Side-chain changes in a nanobody against a DUF1330 protein

The target is a DUF1330 domain-containing protein from Hyphomicrobiales.

Target sequence: MPALVIAEVRPRAAEKLGEYSAAAASTIAAFGGEFVHRGKFVEALSGSTTGHGLGIIRFPDLQAAKDWFMSPEYQAIAPLREEAADMSFRLYEVAG

Starting nanobody (both chains numbered sequentially): QVQLVESGGGLVQAGGSLRLSCAASGFTYRIADMGWYRQAPGKQRELVAAIIRKGFTIYADFVEGRFTISRGNAKNTVYLQMNSLSVEDTAVYYCATVELLDDWDFKMYWGQGTQVTVSS

Backbone model:
């Protein structure tokens, strides 16, 4: 069953975010993943929320997503991620 | 359109060395990072090494200091120096790069691959 990683992104530094995103894409590809969509917050249609950027990443399965996130390759860019933005990540299993 | 041209693959005996090179052209925006991946038959593609920004590189654990990634004087060329090769290093090696389209958007490109074969 495919997996999705949902990233909520509050940028701190736009140039650093570009650099992080490029590096992250390289590590994601190493684990068979790819960005499906990226989005900018526009507005809440209902409910109250702090607007965040959106990243949607698909992996072949849950294990690939977990292996990617915990990988030395991805963790090596964690300092760049922290310079670039506040990010949170949620992992979902989806019917494929 | 972005083109990646790999070279330097071939047949080498165990313990030997190879130097791979990759040149990117045809980009409209800035090339952010460049890297090398490999895929052996029946296995998943895996990262070998990548240069993400000035002074920051990533190596897979299996490299164990044997390989060195570097950028050439031409800003869109990357090399992989592979030393102390073993039969486990036999794979197709792909160059990959990420073009930054803006601060939020990017696109990843792949070369056609170059075969590295290590004989015992």
């Amino acid at each position: 069953m495919p997996a999705l990683v949902i990233a909520e992104v509050r940028p701190r530094a736009a140039e650093k975010l570009g650099e992080y995103s490029a590096a992250a894409a390289s590590t994601i590809a190493a684990f068979g993943g790819e960005f499906v969509h990226r989005g900018k917050f526009v507005e809440a249609l209902s409910g109250s929320t702090t607007g965040h950027g959106l990243g949607i990443i698909r992996f072949p399965d849950l294990q690939a997503a977990k292996d990617w996130f915990m990988s030395p390759e991805y963790q090596a860019i964690a300092p760049l991620r922290e310079e670039a933005a506040d990010m949170s990540f949620r992992l979902y299993e989806v019917a494929g | 359109q972005v083109q990646l041209v790999e070279s330097g693959g071939g047949l080498v005996q165990a313990g030997g060395s190879l130097r791979l090179s990759c040149a990117a052209s045809g980009f409209t925006y800035r090339i952010a990072d460049m890297g090398w991946y490999r895929q052996a038959p029946g296995k998943q593609r895996e990262l070998v090494a990548a240069i993400i920004r000035k002074g920051f590189t990533i190596y897979a654990d299996f490299v164990e200091g044997r390989f060195t990634i570097s950028r050439g004087n031409a800003k869109n060329t990357v090399y992989l120096q592979m030393n102390s090769l073993s039969v486990e290093d036999t794979a197709v090696y792909y160059c990959a790069t990420v073009e930054l389209l803006d601060d939020w958007d990017f696109k990843m490109y792949w070369g056609q691959g170059t075969q590295v074969t290590v004989s015992s």

All structures and binding outcomes here were computed from modelled complexes rather than measured.

1. When it came to Asp33Glu + Trp104Lys, predicted binding got worse than for the starting nanobody. Asp33 in CDR1 had hydrogen-bonded to target Ser26, while Trp104 in CDR3 lay against a broad patch including target Val9, Leu17, Arg38 and Leu54. The variant could not be placed reliably. Lysine seems a poor match for a greasy patch bordered by positive charge, though either change could be responsible.

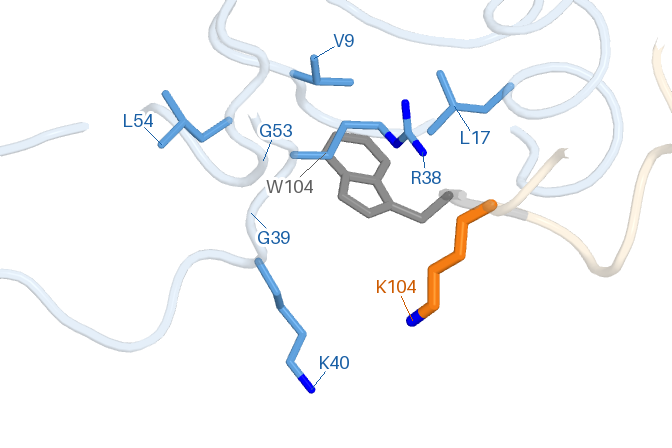
Trp104Lys, with the old side chain gray, the new one orange and target residues including Val9, Leu17 and Arg38 blue. These views use one predicted model apiece and draw its polar contacts as dashes; some don't hold up in repeat predictions, and the text doesn't count them.

2. Ala32Met + Leu100Tyr seemed to hurt binding in the model. Ala32 in CDR1 had only grazed target Ala22, and Leu100 in CDR3 had rested on target Gly18. No dependable pose emerged, but larger side chains may be hard to fit so close to a helix backbone.

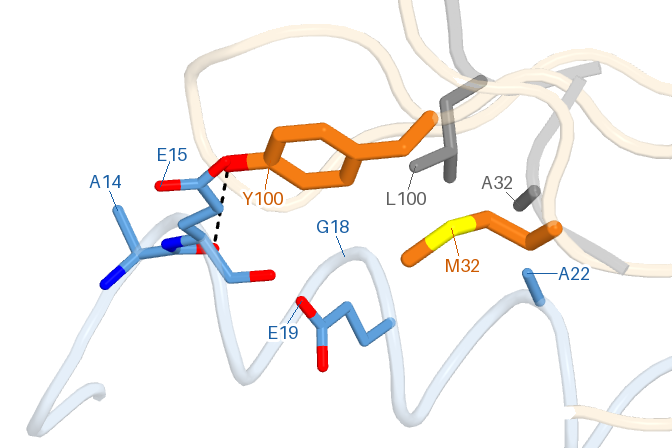
Ala32Met + Leu100Tyr near target Gly18, Glu19 and Ala22.

3. Under Ala32Pro + Phe56Asn, predicted affinity moved sharply downward. Phe56 in CDR2 had covered target Ala76, and the variant's placement was uncertain. Asparagine would offer less nonpolar surface, while proline might distort CDR1.

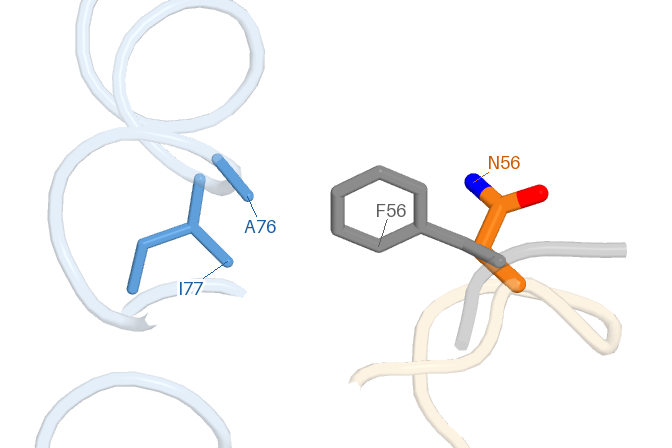
Phe56Asn beside target Ala76 and Ile77.

4. Much weaker binding was computed for Trp104His + Met108Ser. Trp104 had spanned the patch around target Val9 and Leu17, and Met108, also in CDR3, had touched target Ala29. With no trustworthy pose to inspect, the likely explanation is that smaller, more polar residues covered these surfaces poorly.

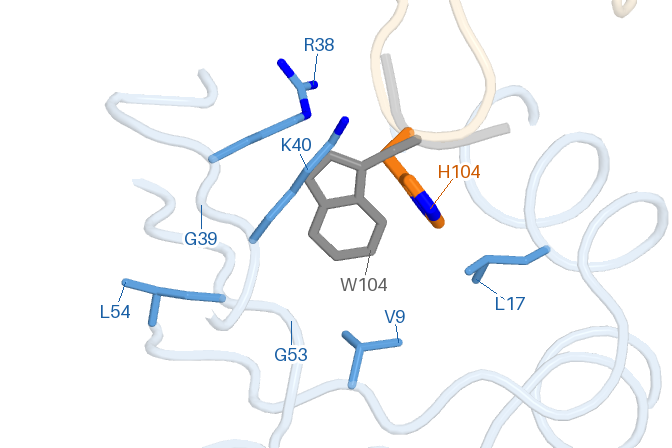
Trp104His with target Val9, Leu17, Arg38 and Leu54.

5. With Ile58Leu + Asp103Ala, predicted affinity increased greatly relative to the start, making this the running best. In CDR3, residue 103 shifted from target Ala14 to Leu17, a plausible partner for a methyl group. In CDR2, Leu58 only brushed target Glu73, where isoleucine had packed. Binder Arg53 gained a salt bridge to target Glu19. At target Arg38, binder Trp104 traded packing for a backbone hydrogen bond, and binder Asp105 lost its salt bridge. Neither change can be credited alone.

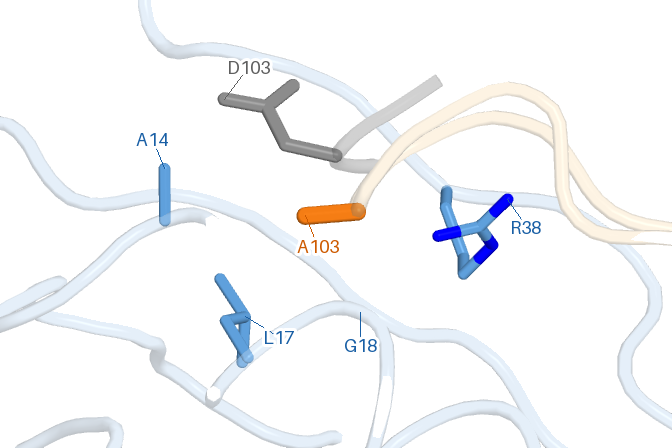
Asp103Ala near target Ala14, Leu17, Gly18 and Arg38.

6. For this binder, Ile52Leu + Leu58Ile was predicted to hinder binding severely. Residue 52 in CDR2 stayed against target Ala23, and the restored Ile58 exchanged light touches for packing on target Glu73 and Ile77. These contacts do not explain the drop.

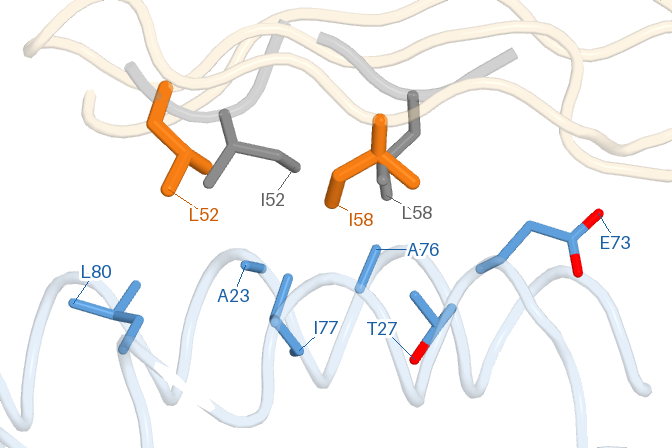
Ile52Leu + Leu58Ile with target Ala23, Glu73 and Ile77.

7. When it came to Ala103Tyr + Phe106Val, modelled binding got worse. Tyr103 kept target Leu17, reached target Ala14 and made a backbone hydrogen bond with target Gly18. In CDR3, Val106 lost the ring's contacts with target Ala25 and Phe35, although it gained a backbone hydrogen bond to target Arg38. Binder Asp105 also recovered its salt bridge, so added polar contacts were no guarantee of improvement.

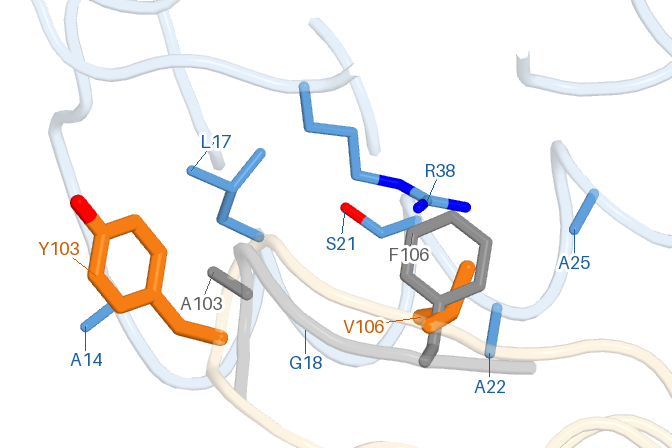
Ala103Tyr + Phe106Val with target Leu17, Gly18, Ser21 and Arg38.

8. Asp33Tyr + Arg53Asp appeared to hurt predicted binding badly. Asp33 had hydrogen-bonded to target Ser26 and the backbone of target Ala23, while Arg53 in CDR2 had paired with target Glu19. The new arrangement was unresolved, but the charge reversal could repel that glutamate, and tyrosine could crowd the helix.

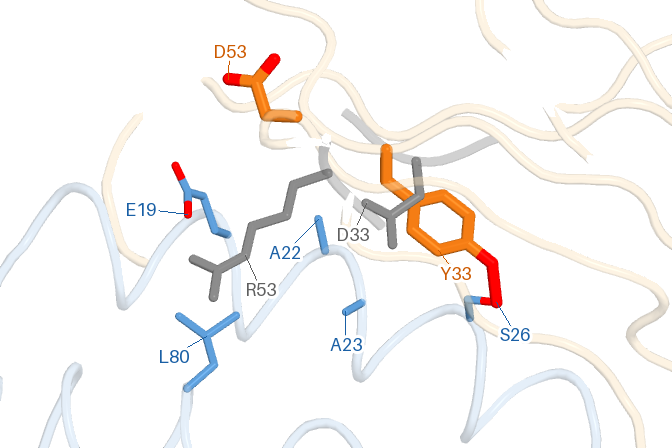
Asp33Tyr + Arg53Asp near target Glu19, Ala23 and Ser26.

9. Under Ile52Phe + Trp104Tyr, expected affinity fell steeply, with no convincing pose. Ile52 had sat on target Ala23, and Trp104 had contacted target Val9, Pro11 and Leu17, among others. Tyrosine may be too small to replace the indole, or phenylalanine too bulky at 52.

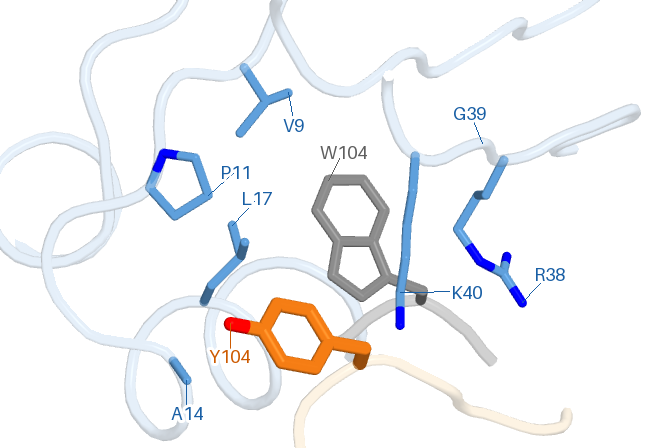
Trp104Tyr with target Val9, Pro11, Leu17 and Arg38.

10. The computed result for Leu100Glu + Phe106Arg was far weaker binding. Leu100 had lain over target Gly18, and Phe106 against target Ser21, Ala25, Phe35 and Arg38. The variant's geometry was unreliable, but both changes put charge where hydrocarbon had packed, and the new arginine might repel target Arg38.

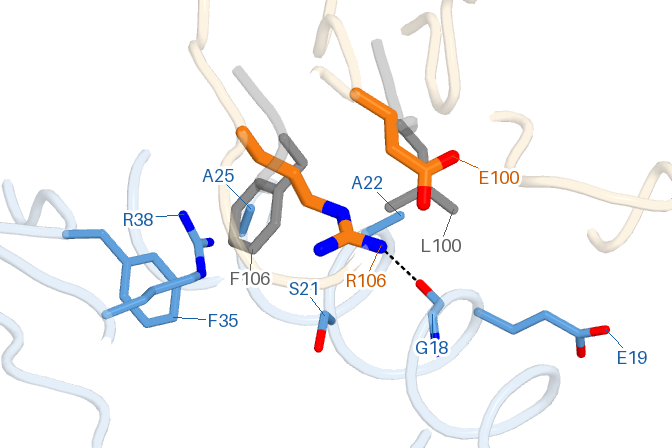
Leu100Glu + Phe106Arg near target Gly18, Glu19, Phe35 and Arg38.

11. With Asp33Leu + Leu58Ile, predicted affinity increased relative to the running best, and both changes were carried forward. Leu33 gave up aspartate's hydrogen bonds and lay against target Ala22, Ala23 and Ser26, while Ile58 met target Glu73 and Ile77. Binder Ala103 also gained a backbone hydrogen bond to target Ser21. Leucine plausibly suits this alanine-rich helix face, although its effect was not isolated.

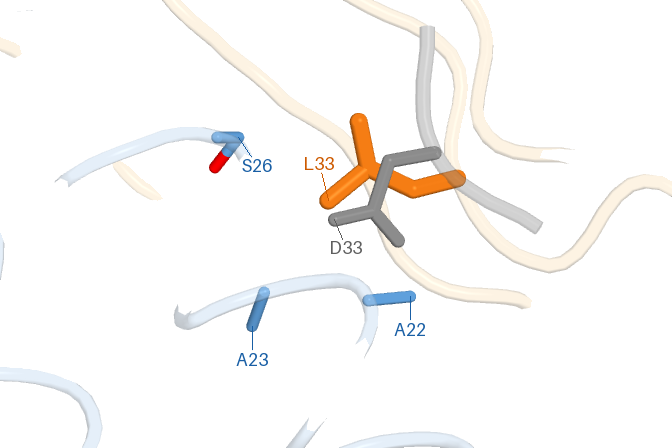
Asp33Leu beside target Ala22, Ala23 and Ser26.

12. For this binder, Ile52Met + Phe106Ile was roughly binding-neutral in the prediction and was not kept. Met52 retained target Glu19 and Ala23 and reached target Leu80, while Ile106 held the ring's contacts except target Ala25. Binder Lys54 gained a salt bridge to target Glu15, but binder Ala103 lost its hydrogen bond. Gains and losses may have cancelled.

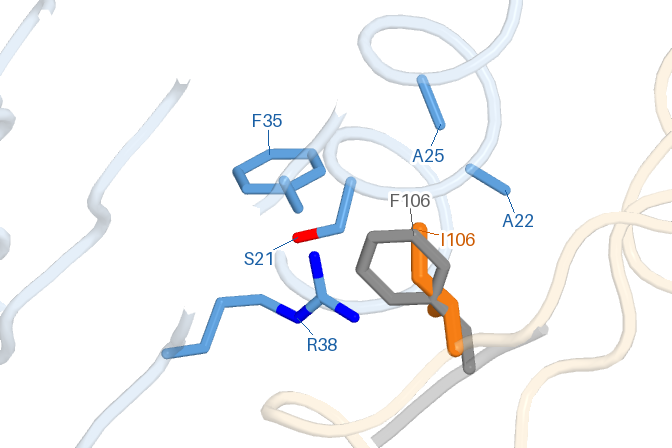
Phe106Ile with target Ser21, Ala25, Phe35 and Arg38.

13. As for Ile58Phe + Leu100Thr, predicted binding got worse. Phe58 left target Glu73 and Ile77 for target Ala23, which lost its contacts with binder Leu33 and Ile52. Thr100 did not maintain leucine's contact with target Gly18. The ring may have displaced its neighbours, and threonine may have been too short.

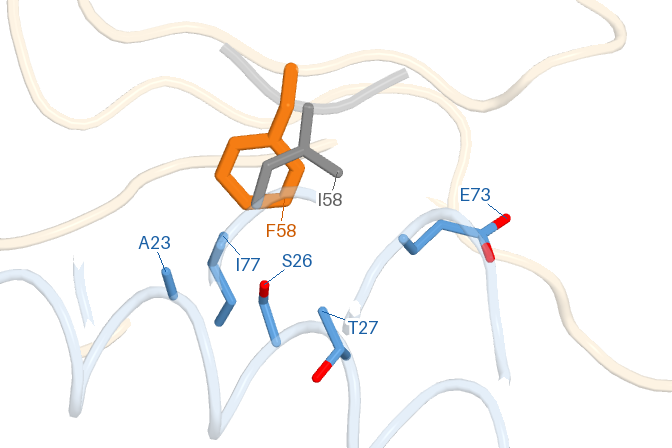
Ile58Phe near target Ala23, Glu73 and Ile77.

14. Asp105Glu + Phe106Tyr seemed about neutral for modelled binding, so the running best stood. Either acid at CDR3 position 105 merely skimmed target Arg38. Tyr106 kept target Ala25 and Phe35 but lost target Ser21 and Arg38, suggesting some latitude in how this site is filled.

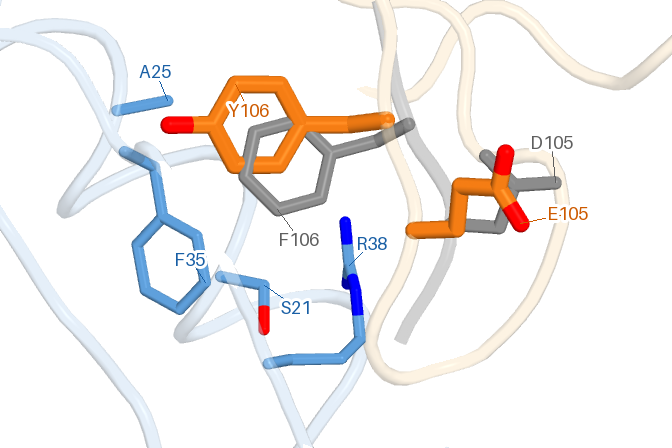
Asp105Glu + Phe106Tyr with target Ser21, Ala25, Phe35 and Arg38.

15. Under Ile52Leu + Phe106Thr, predicted affinity moved upward, giving a new running best. Leu52 kept target Glu19 and Ala23. Thr106 gave up target Ala25 and Phe35 but stayed on target Ser21 and hydrogen-bonded to target Arg38. In CDR2, Lys54 formed salt bridges to target Glu15 and Glu19 as binder Arg53 lost its own. These polar contacts may have outweighed the lost packing. Ile52Leu had also been in the much poorer design 6, a warning against judging one change from a pair.

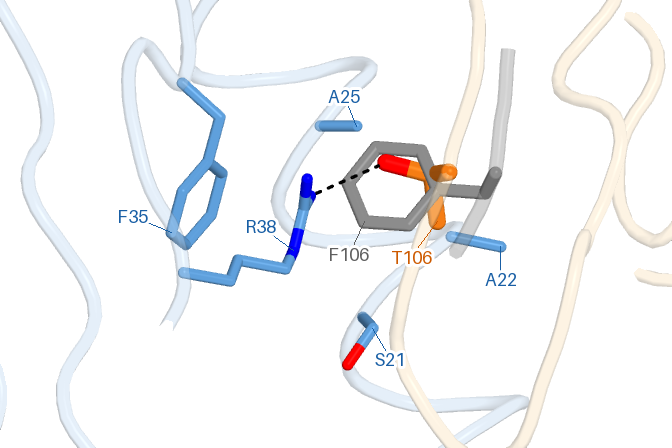
Phe106Thr with target Ser21, Ala25, Phe35 and Arg38.

16. Much weaker binding was computed for Val98Lys + Asp105Tyr. Val98 in CDR3 had nestled against target Ala22 and Ala25, and Asp105 was salt-bridged to target Arg38 in the running best. No credible pose resulted. Burying lysine against alanines and removing the acid could both be costly.

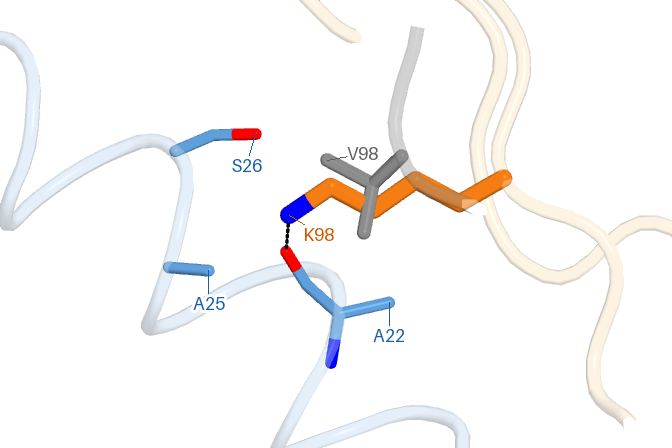
Val98Lys beside target Ala22, Ala25 and Ser26.

17. With Lys54Arg + Leu100Asn, expected affinity decreased relative to the running best. Arg54 paired with target Glu19 but missed target Glu15. Asn100 stayed on target Gly18 and added a hydrogen bond to its backbone, which perhaps did not repay the lost salt bridge or the cost of taking an amide out of water.

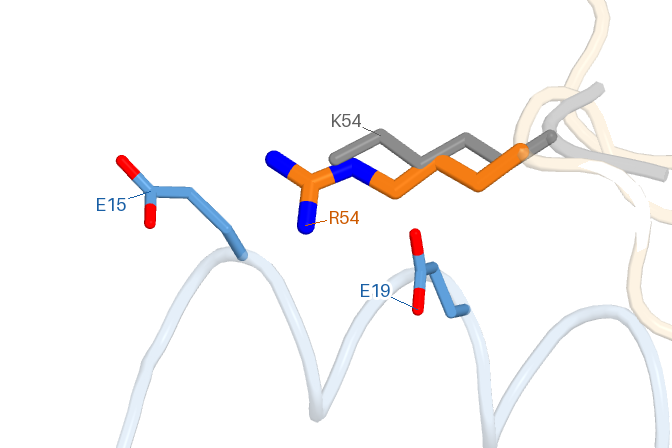
Lys54Arg near target Glu15 and Glu19.

18. For this binder, Ile58Ala + Ala103Gly was predicted to hinder binding greatly. Ile58 had contacted target Ala23, Glu73 and Ile77, and Ala103 had shared a backbone hydrogen bond with target Gly18. Neither replacement held a consistent contact, and binder Lys54 lost its bridge to target Glu19. Alanine probably left a gap, while glycine may have loosened CDR3.

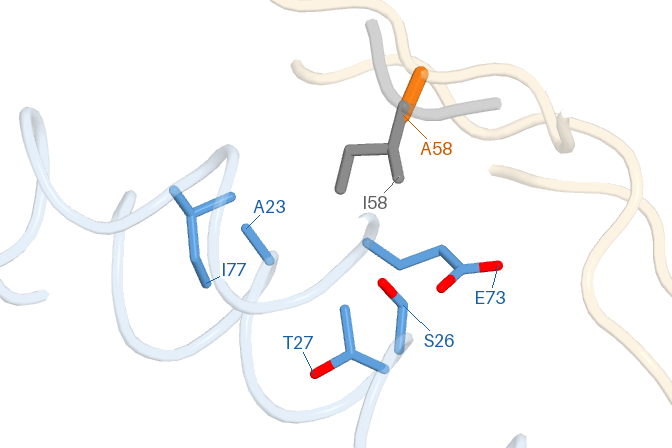
Ile58Ala with target Ala23, Glu73 and Ile77.

The best overall was design 15, which differed from the start by Asp33Leu + Ile52Leu + Asp103Ala + Phe106Thr, position 58 having returned to isoleucine. Its predicted binding was far better than the start's, with moderate confidence in the modelled interface.

Final sequence: QVQLVESGGGLVQAGGSLRLSCAASGFTYRIALMGWYRQAPGKQRELVAAILRKGFTIYADFVEGRFTISRGNAKNTVYLQMNSLSVEDTAVYYCATVELLDAWDTKMYWGQGTQVTVSS

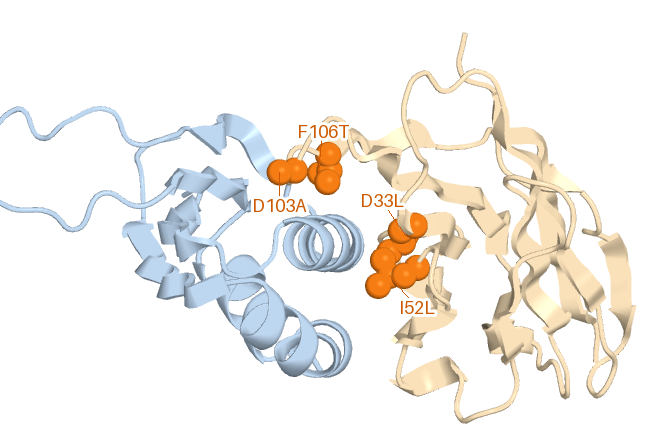
The whole final complex, with the target pale blue, the binder pale orange and side chains that differ from the start as orange spheres.

Since changes came in pairs, the preferences at single positions are inferences. The predictions favor medium-sized nonpolar side chains over the small residues of the target helix from Gly18 to Ala30, supplied by binder Leu33, Leu52, Val98, Leu100 and Met108, with framework Tyr37 and Trp110 alongside. Binder Phe56 and Ile58 extend that cover to the helix bearing target Glu73 and Ile77. They also favor tryptophan at binder position 104, against target Val9, Leu17 and Leu54, as every design replacing it fared worse.

Around that core, the predictions favor binder Lys54 facing target Glu15 and Glu19, an acid at 105 near target Arg38, and alanine at 103. Position 106 appears more tolerant: isoleucine and tyrosine occurred in neutral designs, and hydrogen-bonding threonine in the best. The things to avoid on the binder are charge at 98, 100, 104 or 106, an acid at 53, rings at 33, 52 or 58, methionine or proline at 32, and trimming Phe56, Ile58 or Leu100 to something small or polar.